Client: The target is the acid stress chaperone HdeA from Morganellaceae: MNKALFAGIITMSLMATSAFATTDTKPVSQWKCEDFLVIDDNFYPTAIGAAEIVTQKGKVEDSTLNISGIETATPLIVDACKKAPKESFIQKVEEYLKKW

The starting nanobody, numbered sequentially along its chain, is: QVQLQESGGGLVQAGGSLRLSCAASGTIPNPILDGWYRQAPGKEREFVATITSSGVTNYADSVKGRFTISRDNAKNTVYLQMNSLKPEDTAVYYCAVKELLTGPVLQITSYWGQGTQVTVSS

Predicted structure:
Amino acid sequence: MNKALFAGIITMSLMATSAFATTDTKPVSQWKCEDFLVIDDNFYPTAIGAAEIVTQKGKVEDSTLNISGIETATPLIVDACKKAPKESFIQKVEEYLKKW
Amino acid sequence: QVQLQESGGGLVQAGGSLRLSCAASGTIPNPILDGWYRQAPGKEREFVATITSSGVTNYADSVKGRFTISRDNAKNTVYLQMNSLKPEDTAVYYCAVKELLTGPVLQITSYWGQGTQVTVSS
Repeated sequence: MNKALFAGIITMSLMATSAFATTDTKPVSQWKCEDFLVIDDNFYPTAIGAAEIVTQKGKVEDSTLNISGIETATPLIVDACKKAPKESFIQKVEEYLKKW
Repeated sequence: QVQLQESGGGLVQAGGSLRLSCAASGTIPNPILDGWYRQAPGKEREFVATITSSGVTNYADSVKGRFTISRDNAKNTVYLQMNSLKPEDTAVYYCAVKELLTGPVLQITSYWGQGTQVTVSS
């Protein structure tokens, strides 16, 4: 009867915890500024360009990218996003690129 | 088929240190960010620290100066060194990897580990 109590520690094989990561996915149209800020700096102009295209209406052949406007606005948009991380990214991009 | 394996959690006295590890396996083609997040009982998950693929780090104000994130690309592993631990650091710590998907629609996909418990006793 006298079982060793320290043998009662089981090995909780909670290995079911293992393996596959869970995932979630957000398209750029749903990004808040805080989502934009976490991508690598190298992708900031790309993300701003994608947002510019998302906001344009009309035919694909009429869509244009304002490359010089994107380059000029990138640091401004980054700054604005740091100040307002919960705001919509595409709305912020529209605000800063509307004159270009 | 992505797997994220957290380790290094445990019980530690206030003022102590722990080092968390997150080893990634499987293919993530364009990873842009590795990060640590935590969730205390009854609270929402919160940002702790991130490191970009180019090595830029960012920290929550509550951990600045105490925690350090780093990455070993050869081992495909990200670390969180936690010093000067406080009882309010008690939480489940989750590893995350974010990938930028550049298809017809630009997207961010976040991969999450299962978490490792950190308990800081007073």

Consultant: Every structure and every effect on binding here comes from prediction rather than laboratory measurement.

Client: Does S54V leave binding intact?

Consultant: No, it is predicted to impair binding. Ser54, in the binder's CDR2, only grazes the target's Asp40, and with valine the complex cannot be placed reliably. A branched, greasy side chain may be unwelcome beside that carboxylate, though so faint a contact explains little.

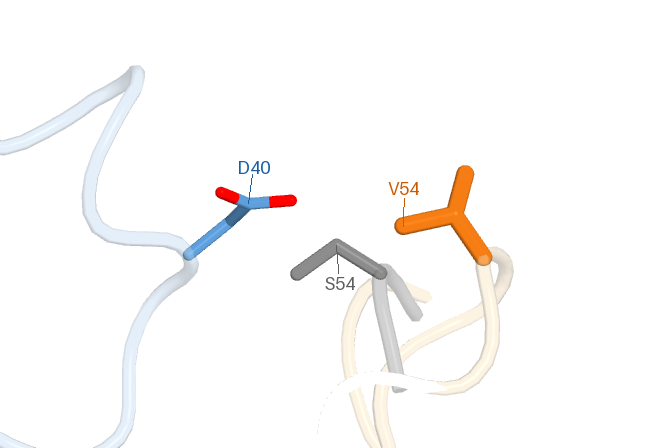
S54V beside the target's Asp40, with the old side chain in gray, the new one in orange and target residues in blue. Only one of the repeated predictions is pictured each time, with dashes for its possible hydrogen bonds; the text counts only contacts that most of the models share.

Client: Is V105P deleterious to binding?

Consultant: No, it is predicted to be advantageous, and this variant becomes the template. Val105 in CDR3 has no consistent partner, while proline brushes the target's Pro27. That contact is meagre, so the benefit may come from proline stiffening the loop just before the binder's Leu106, which grips the target.

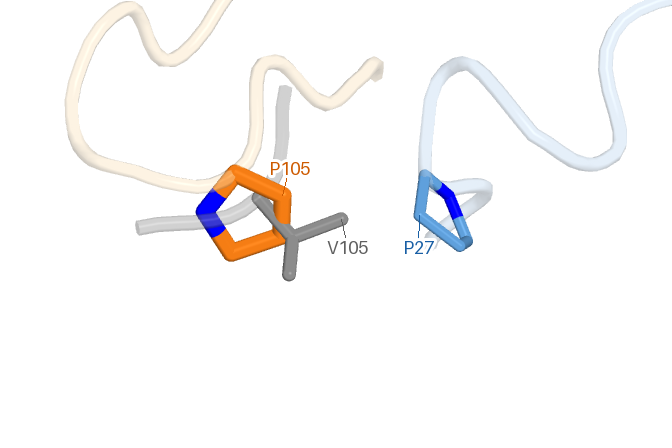
V105P with the target's Pro27.

Client: Does P29E weaken the interaction?

Consultant: No, the modelled interaction is essentially unaffected, so the template stays. Neither proline nor glutamate at this CDR1 position makes lasting contact with the target. Elsewhere, a hydrogen bond from the binder's Trp112 to the target's Asp24 disappears at no evident cost.

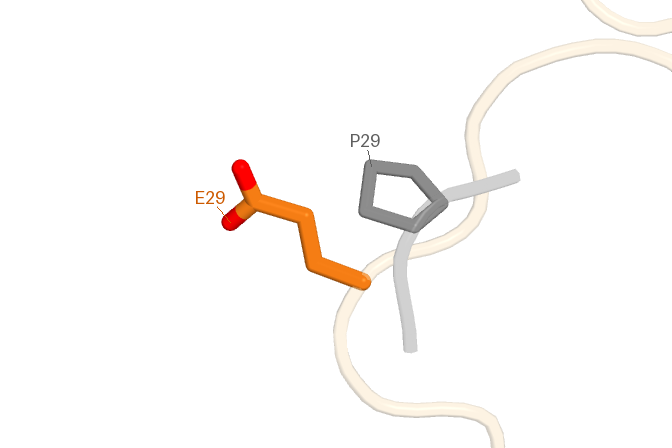
P29E, with no target residue near enough to be drawn.

Client: Is binding lost with S110R?

Consultant: Yes, predicted binding declines sharply. Ser110 in CDR3 forms a backbone hydrogen bond with Asp24, on a target strand, and arginine leaves no dependable complex. A positive charge might seem suited to that acidic neighbour, but the long side chain probably lacks room where the two backbones meet.

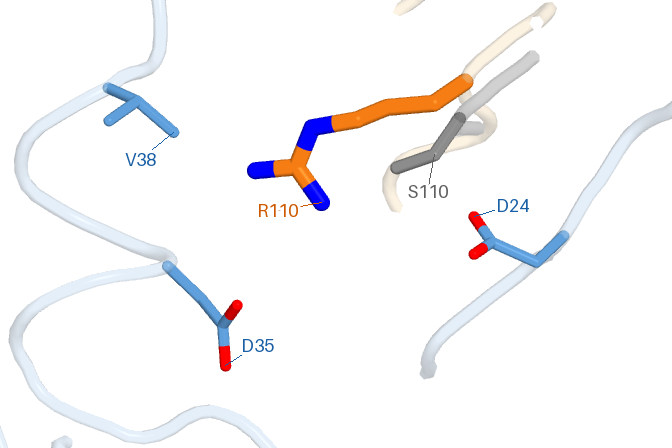
S110R with the target's Asp24, Asp35 and Val38.

Client: Does S53T tend to improve or spoil binding?

Consultant: It seems to do neither in the predictions, and it is not adopted. In the template, Ser53 of CDR2 is only just in reach of the target's Asp40, and threonine has no regular contact at all. That marginal touch appears dispensable.

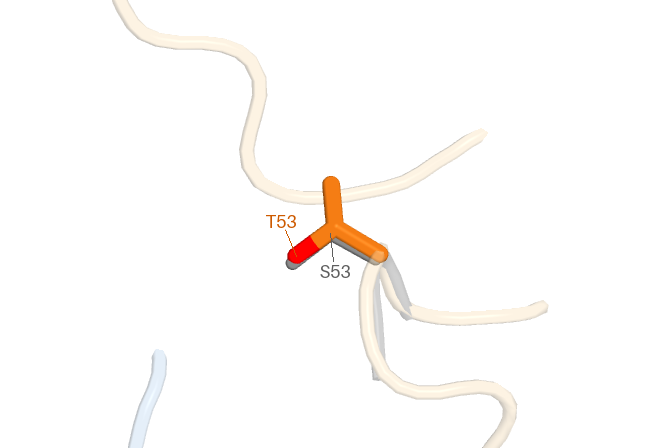
S53T, with the old binder laid onto the new pose and no target residue close enough to show.

Client: Determine whether L33R+L106V retains, exceeds or falls short of the template's binding.

Consultant: It is predicted to fall far short. Leu33 in CDR1 rests against the target's Val38. Leu106 in CDR3 bonds to the backbone of the target's Val28 and nestles among Val28, Trp31, Ala47 and Ala50. The variant has no trustworthy pose. Arginine brings charge to a nonpolar contact, and valine may be too short for the hydrophobic pocket, but either or both could be responsible.

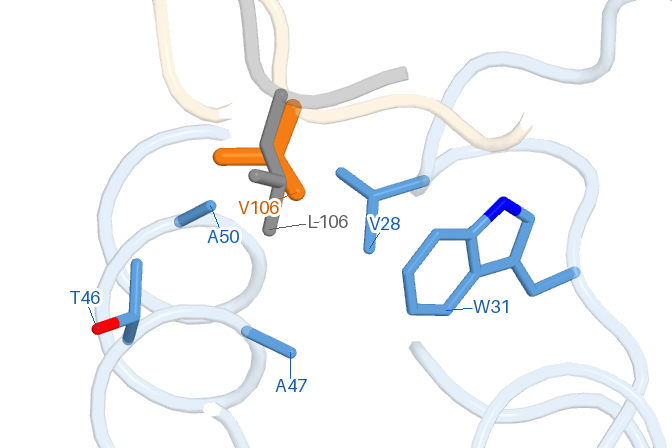
L106V with the target's Val28, Trp31, Thr46, Ala47 and Ala50.

Client: Does Q107L+T109V leave binding intact?

Consultant: No, the pair impairs predicted binding. In CDR3, Gln107 lies against the target's Thr25 and Pro27, and Thr109 hydrogen-bonds to Thr25. With both replaced, the binder's placement becomes uncertain. This face of the target strand may prefer some polar character, though the two effects cannot be separated.

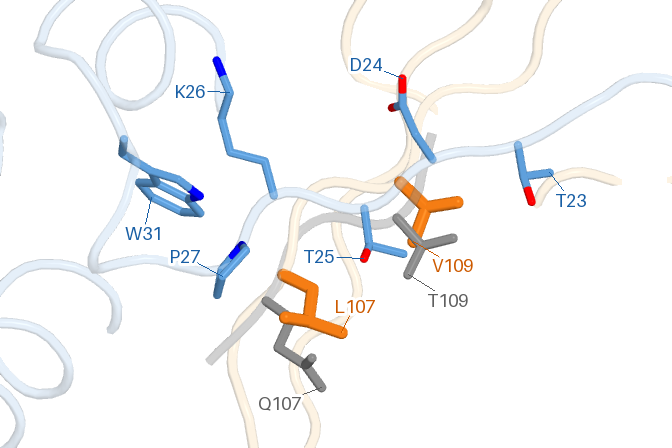
Q107L+T109V with the target's Thr23 through Pro27 and Trp31.

Client: Is I32W+I108L deleterious to binding?

Consultant: No, it is computed to be advantageous, and both replacements enter the template. Ile32 in CDR1 leans on the target's Ile39, whereas tryptophan finds no stable contact in this variant. In CDR3, Leu108 keeps isoleucine's backbone bond to the target's Lys26 and its packing against Trp31 and Asp35. These contacts do not explain the gain, and neither replacement can be credited alone.

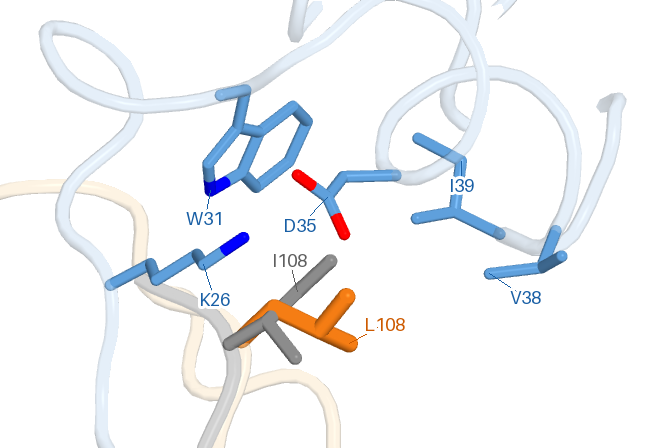
I108L with the target's Lys26, Trp31, Asp35, Val38 and Ile39.

Client: Does T109Y weaken the interaction?

Consultant: No, the predicted interaction is about as strong as before, so threonine stays. Tyrosine trades the hydrogen bond to the target's Thr25 for one to Thr23 and spreads over Thr23, Asp24 and Thr25. The binder's Gln107 switches from packing against Thr25 to hydrogen-bonding with it, while Pro105 settles against the target's Pro27. There is apparently room for a ring here, but additional contacts need not be an advantage.

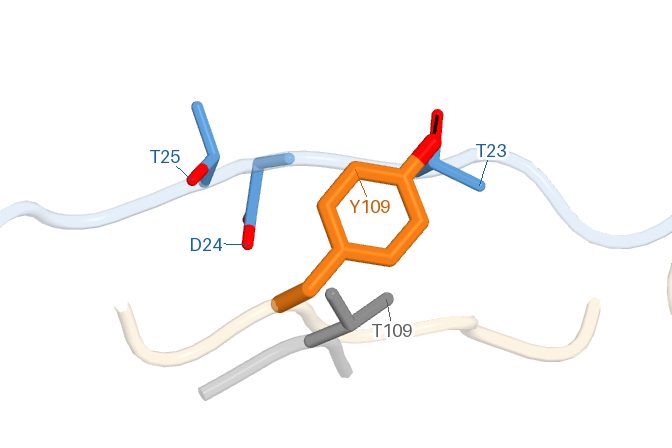
T109Y with the target's Thr23, Asp24 and Thr25.

Client: Is binding lost with L100G?

Consultant: Yes, a steep decline is predicted. Leu100 in CDR3 sits against the target's Trp31, Ile39 and Phe43, and the glycine variant yields no convincing arrangement. Removing the side chain presumably leaves this hydrophobic patch uncovered, and glycine's flexibility may also loosen the loop.

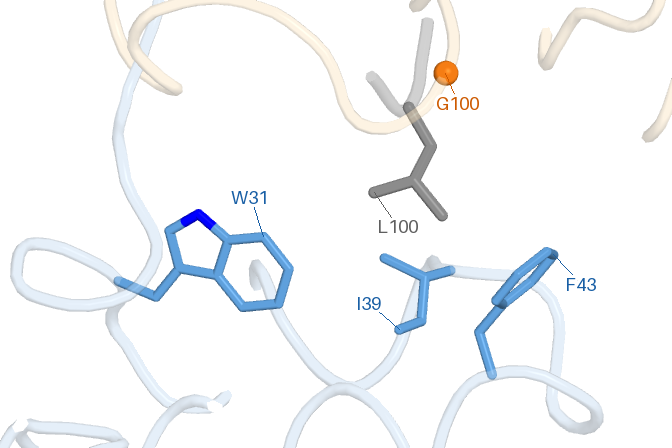
L100G, laid onto the template's pose, with the target's Trp31, Ile39 and Phe43.

Client: Does S110V tend to improve or spoil binding?

Consultant: It is expected to spoil it badly. Serine's backbone pairs with the target's Asp24, but valine, like arginine, gives no reliable complex. Valine normally suits strands, so the result suggests that this spot needs serine's small size, its hydroxyl, or both.

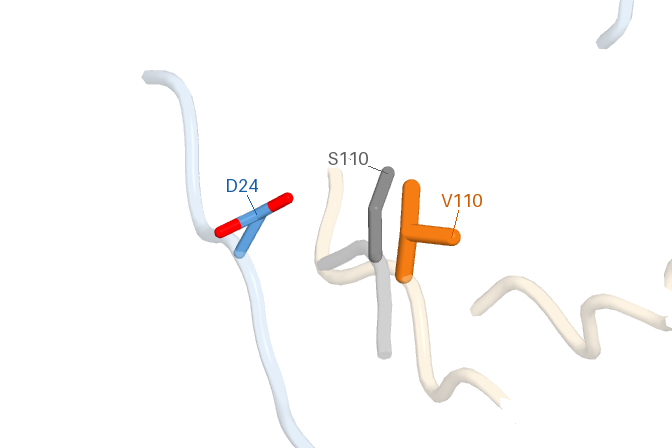
S110V beside the target's Asp24.

Client: Does L108V+S110D retain, exceed or fall short of the template's binding?

Consultant: It falls far short in the predictions. The binder's Leu108 and Ser110 pair with the target's backbone at Lys26 and Asp24, and the variant has no secure pose. Valine may reach the target's Trp31 less well, while aspartate puts a negative charge near Asp24. The other results at position 110 make aspartate a suspect, but its effect is not isolated.

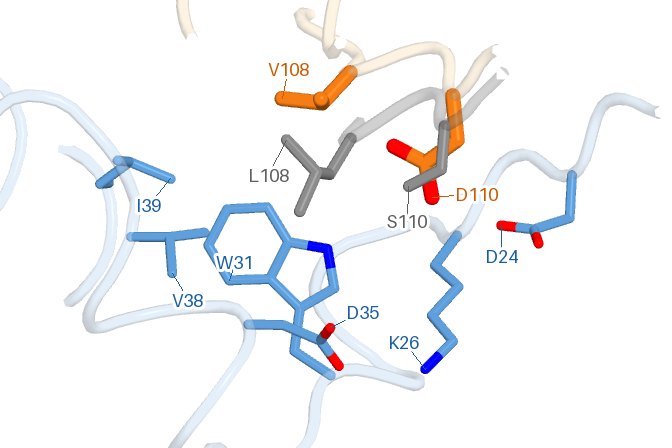
L108V+S110D, laid onto the template's pose, with the target's Asp24, Lys26, Trp31, Asp35, Val38 and Ile39.

Client: Does L108Q leave binding intact?

Consultant: No, it severely impairs predicted binding. Leu108 packs against the target's Trp31 and Asp35 while its backbone holds Lys26, and with glutamine no clear complex emerges. Since isoleucine and leucine both fit here, the likely problem is burying a polar amide against the tryptophan ring.

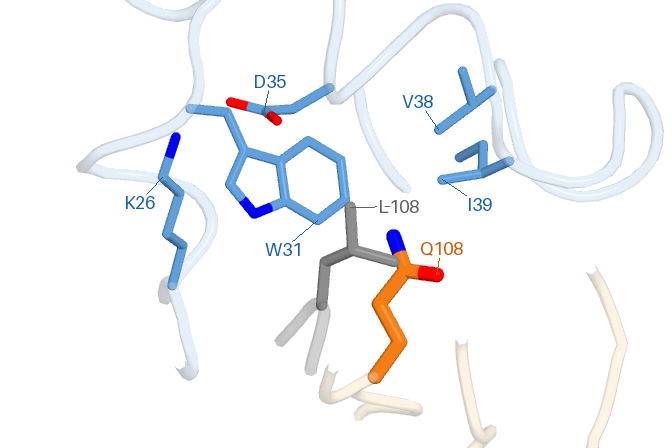
L108Q, laid onto the template's pose, with the target's Lys26, Trp31, Asp35, Val38 and Ile39.

Client: Is T102L deleterious to binding?

Consultant: No, it is predicted to be neutral and is not carried forward. Thr102 in CDR3 skims the target's Phe43, and leucine makes fuller contact. A nonpolar side chain suits that ring, but perhaps this position is too peripheral to add much.

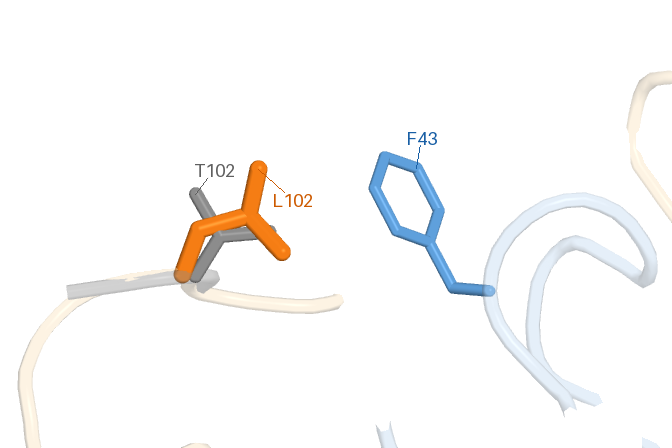
T102L with the target's Phe43.

Client: Does T52K weaken the interaction?

Consultant: No, the modelled interaction tightens, and Lys52 joins the template. Thr52 in CDR2 has no persistent target contact. Lysine stretches along the target's Val38 and Ile39, hydrogen-bonds to the backbone of Leu37 and Ile39 and to Tyr44, and forms a salt bridge with Asp41. Its hydrocarbon stem and charged tip plausibly suit a greasy approach ending in a cluster of oxygen atoms. Meanwhile, the binder's Asp34 takes over from Leu33 against Val38, and Leu100 loses touch with Ile39.

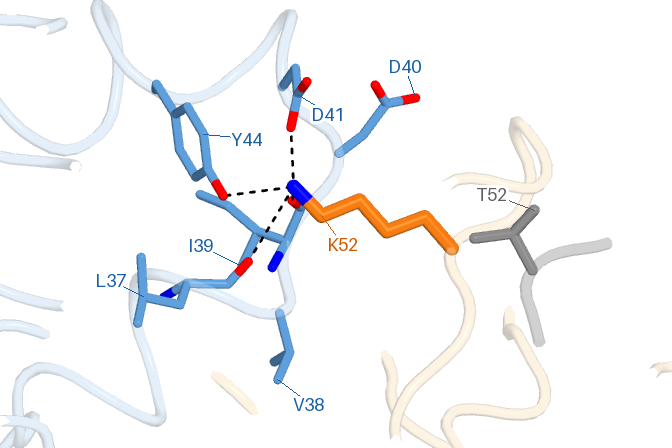
T52K with the target's Leu37 through Asp41 and Tyr44.

Client: Is binding lost with L106D?

Consultant: Yes, predicted binding drops greatly, so leucine stays. Aspartate keeps the backbone bond to the target's Val28 and still touches Val28 and Ala50, but loses Trp31 and Ala47. A short, charged side chain probably fills this nonpolar pocket poorly and is costly to bury. Elsewhere, the binder's Trp32 and Asp34 leave the target's Val38, and its Glu44 loses a salt bridge to Lys86. New contacts from the binder's Asn30 and Trp32 around the target's Phe43 do not make up the difference.

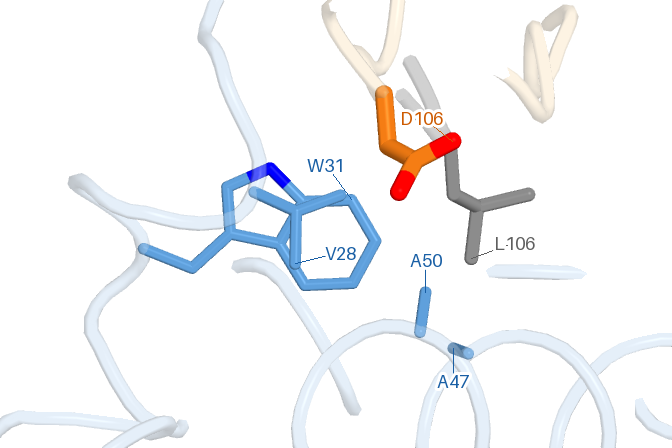
L106D with the target's Val28, Trp31, Ala47 and Ala50.

Client: Which design is best overall?

Consultant: The one carrying I32W+T52K+V105P+I108L, which has a confidently modelled interface and is predicted to bind far better than the start. Its sequence is: QVQLQESGGGLVQAGGSLRLSCAASGTIPNPWLDGWYRQAPGKEREFVATIKSSGVTNYADSVKGRFTISRDNAKNTVYLQMNSLKPEDTAVYYCAVKELLTGPPLQLTSYWGQGTQVTVSS

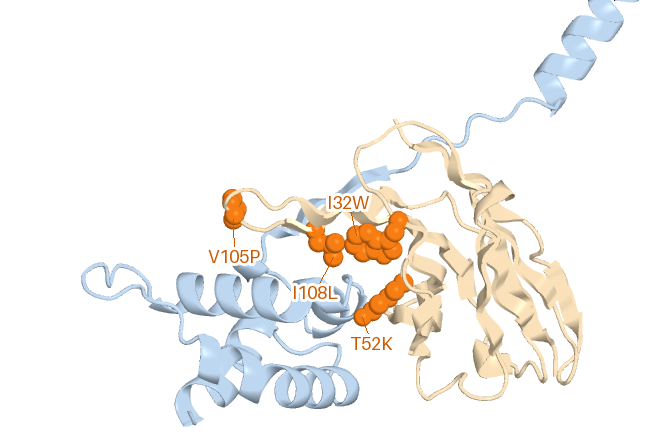
The whole final complex, with the target pale blue, the binder pale orange and side chains that differ from the start as orange spheres.

Client: What does this target want from a binder?

Consultant: The predictions favor an extended segment whose backbone pairs with the target's, joining binder positions 106, 108, 110 and 112 to Val28, Lys26, Asp24 and Thr22. They favor leucines at 100, 106 and 108 around the target's Trp31, and small serine at 110. Proline at 105 helps, as does lysine at 52 reaching toward the target's Asp41. Trp32 ends up against the target's Val38 and Ile39, although its own contribution is unknown.

The predictions argue against glycine at 100, aspartate at 106, glutamine at 108, larger side chains at 110, valine at 54, and making 107 and 109 both nonpolar. Positions 29, 53, 102 and 109 each tolerate the single replacement tried there, without a predicted gain.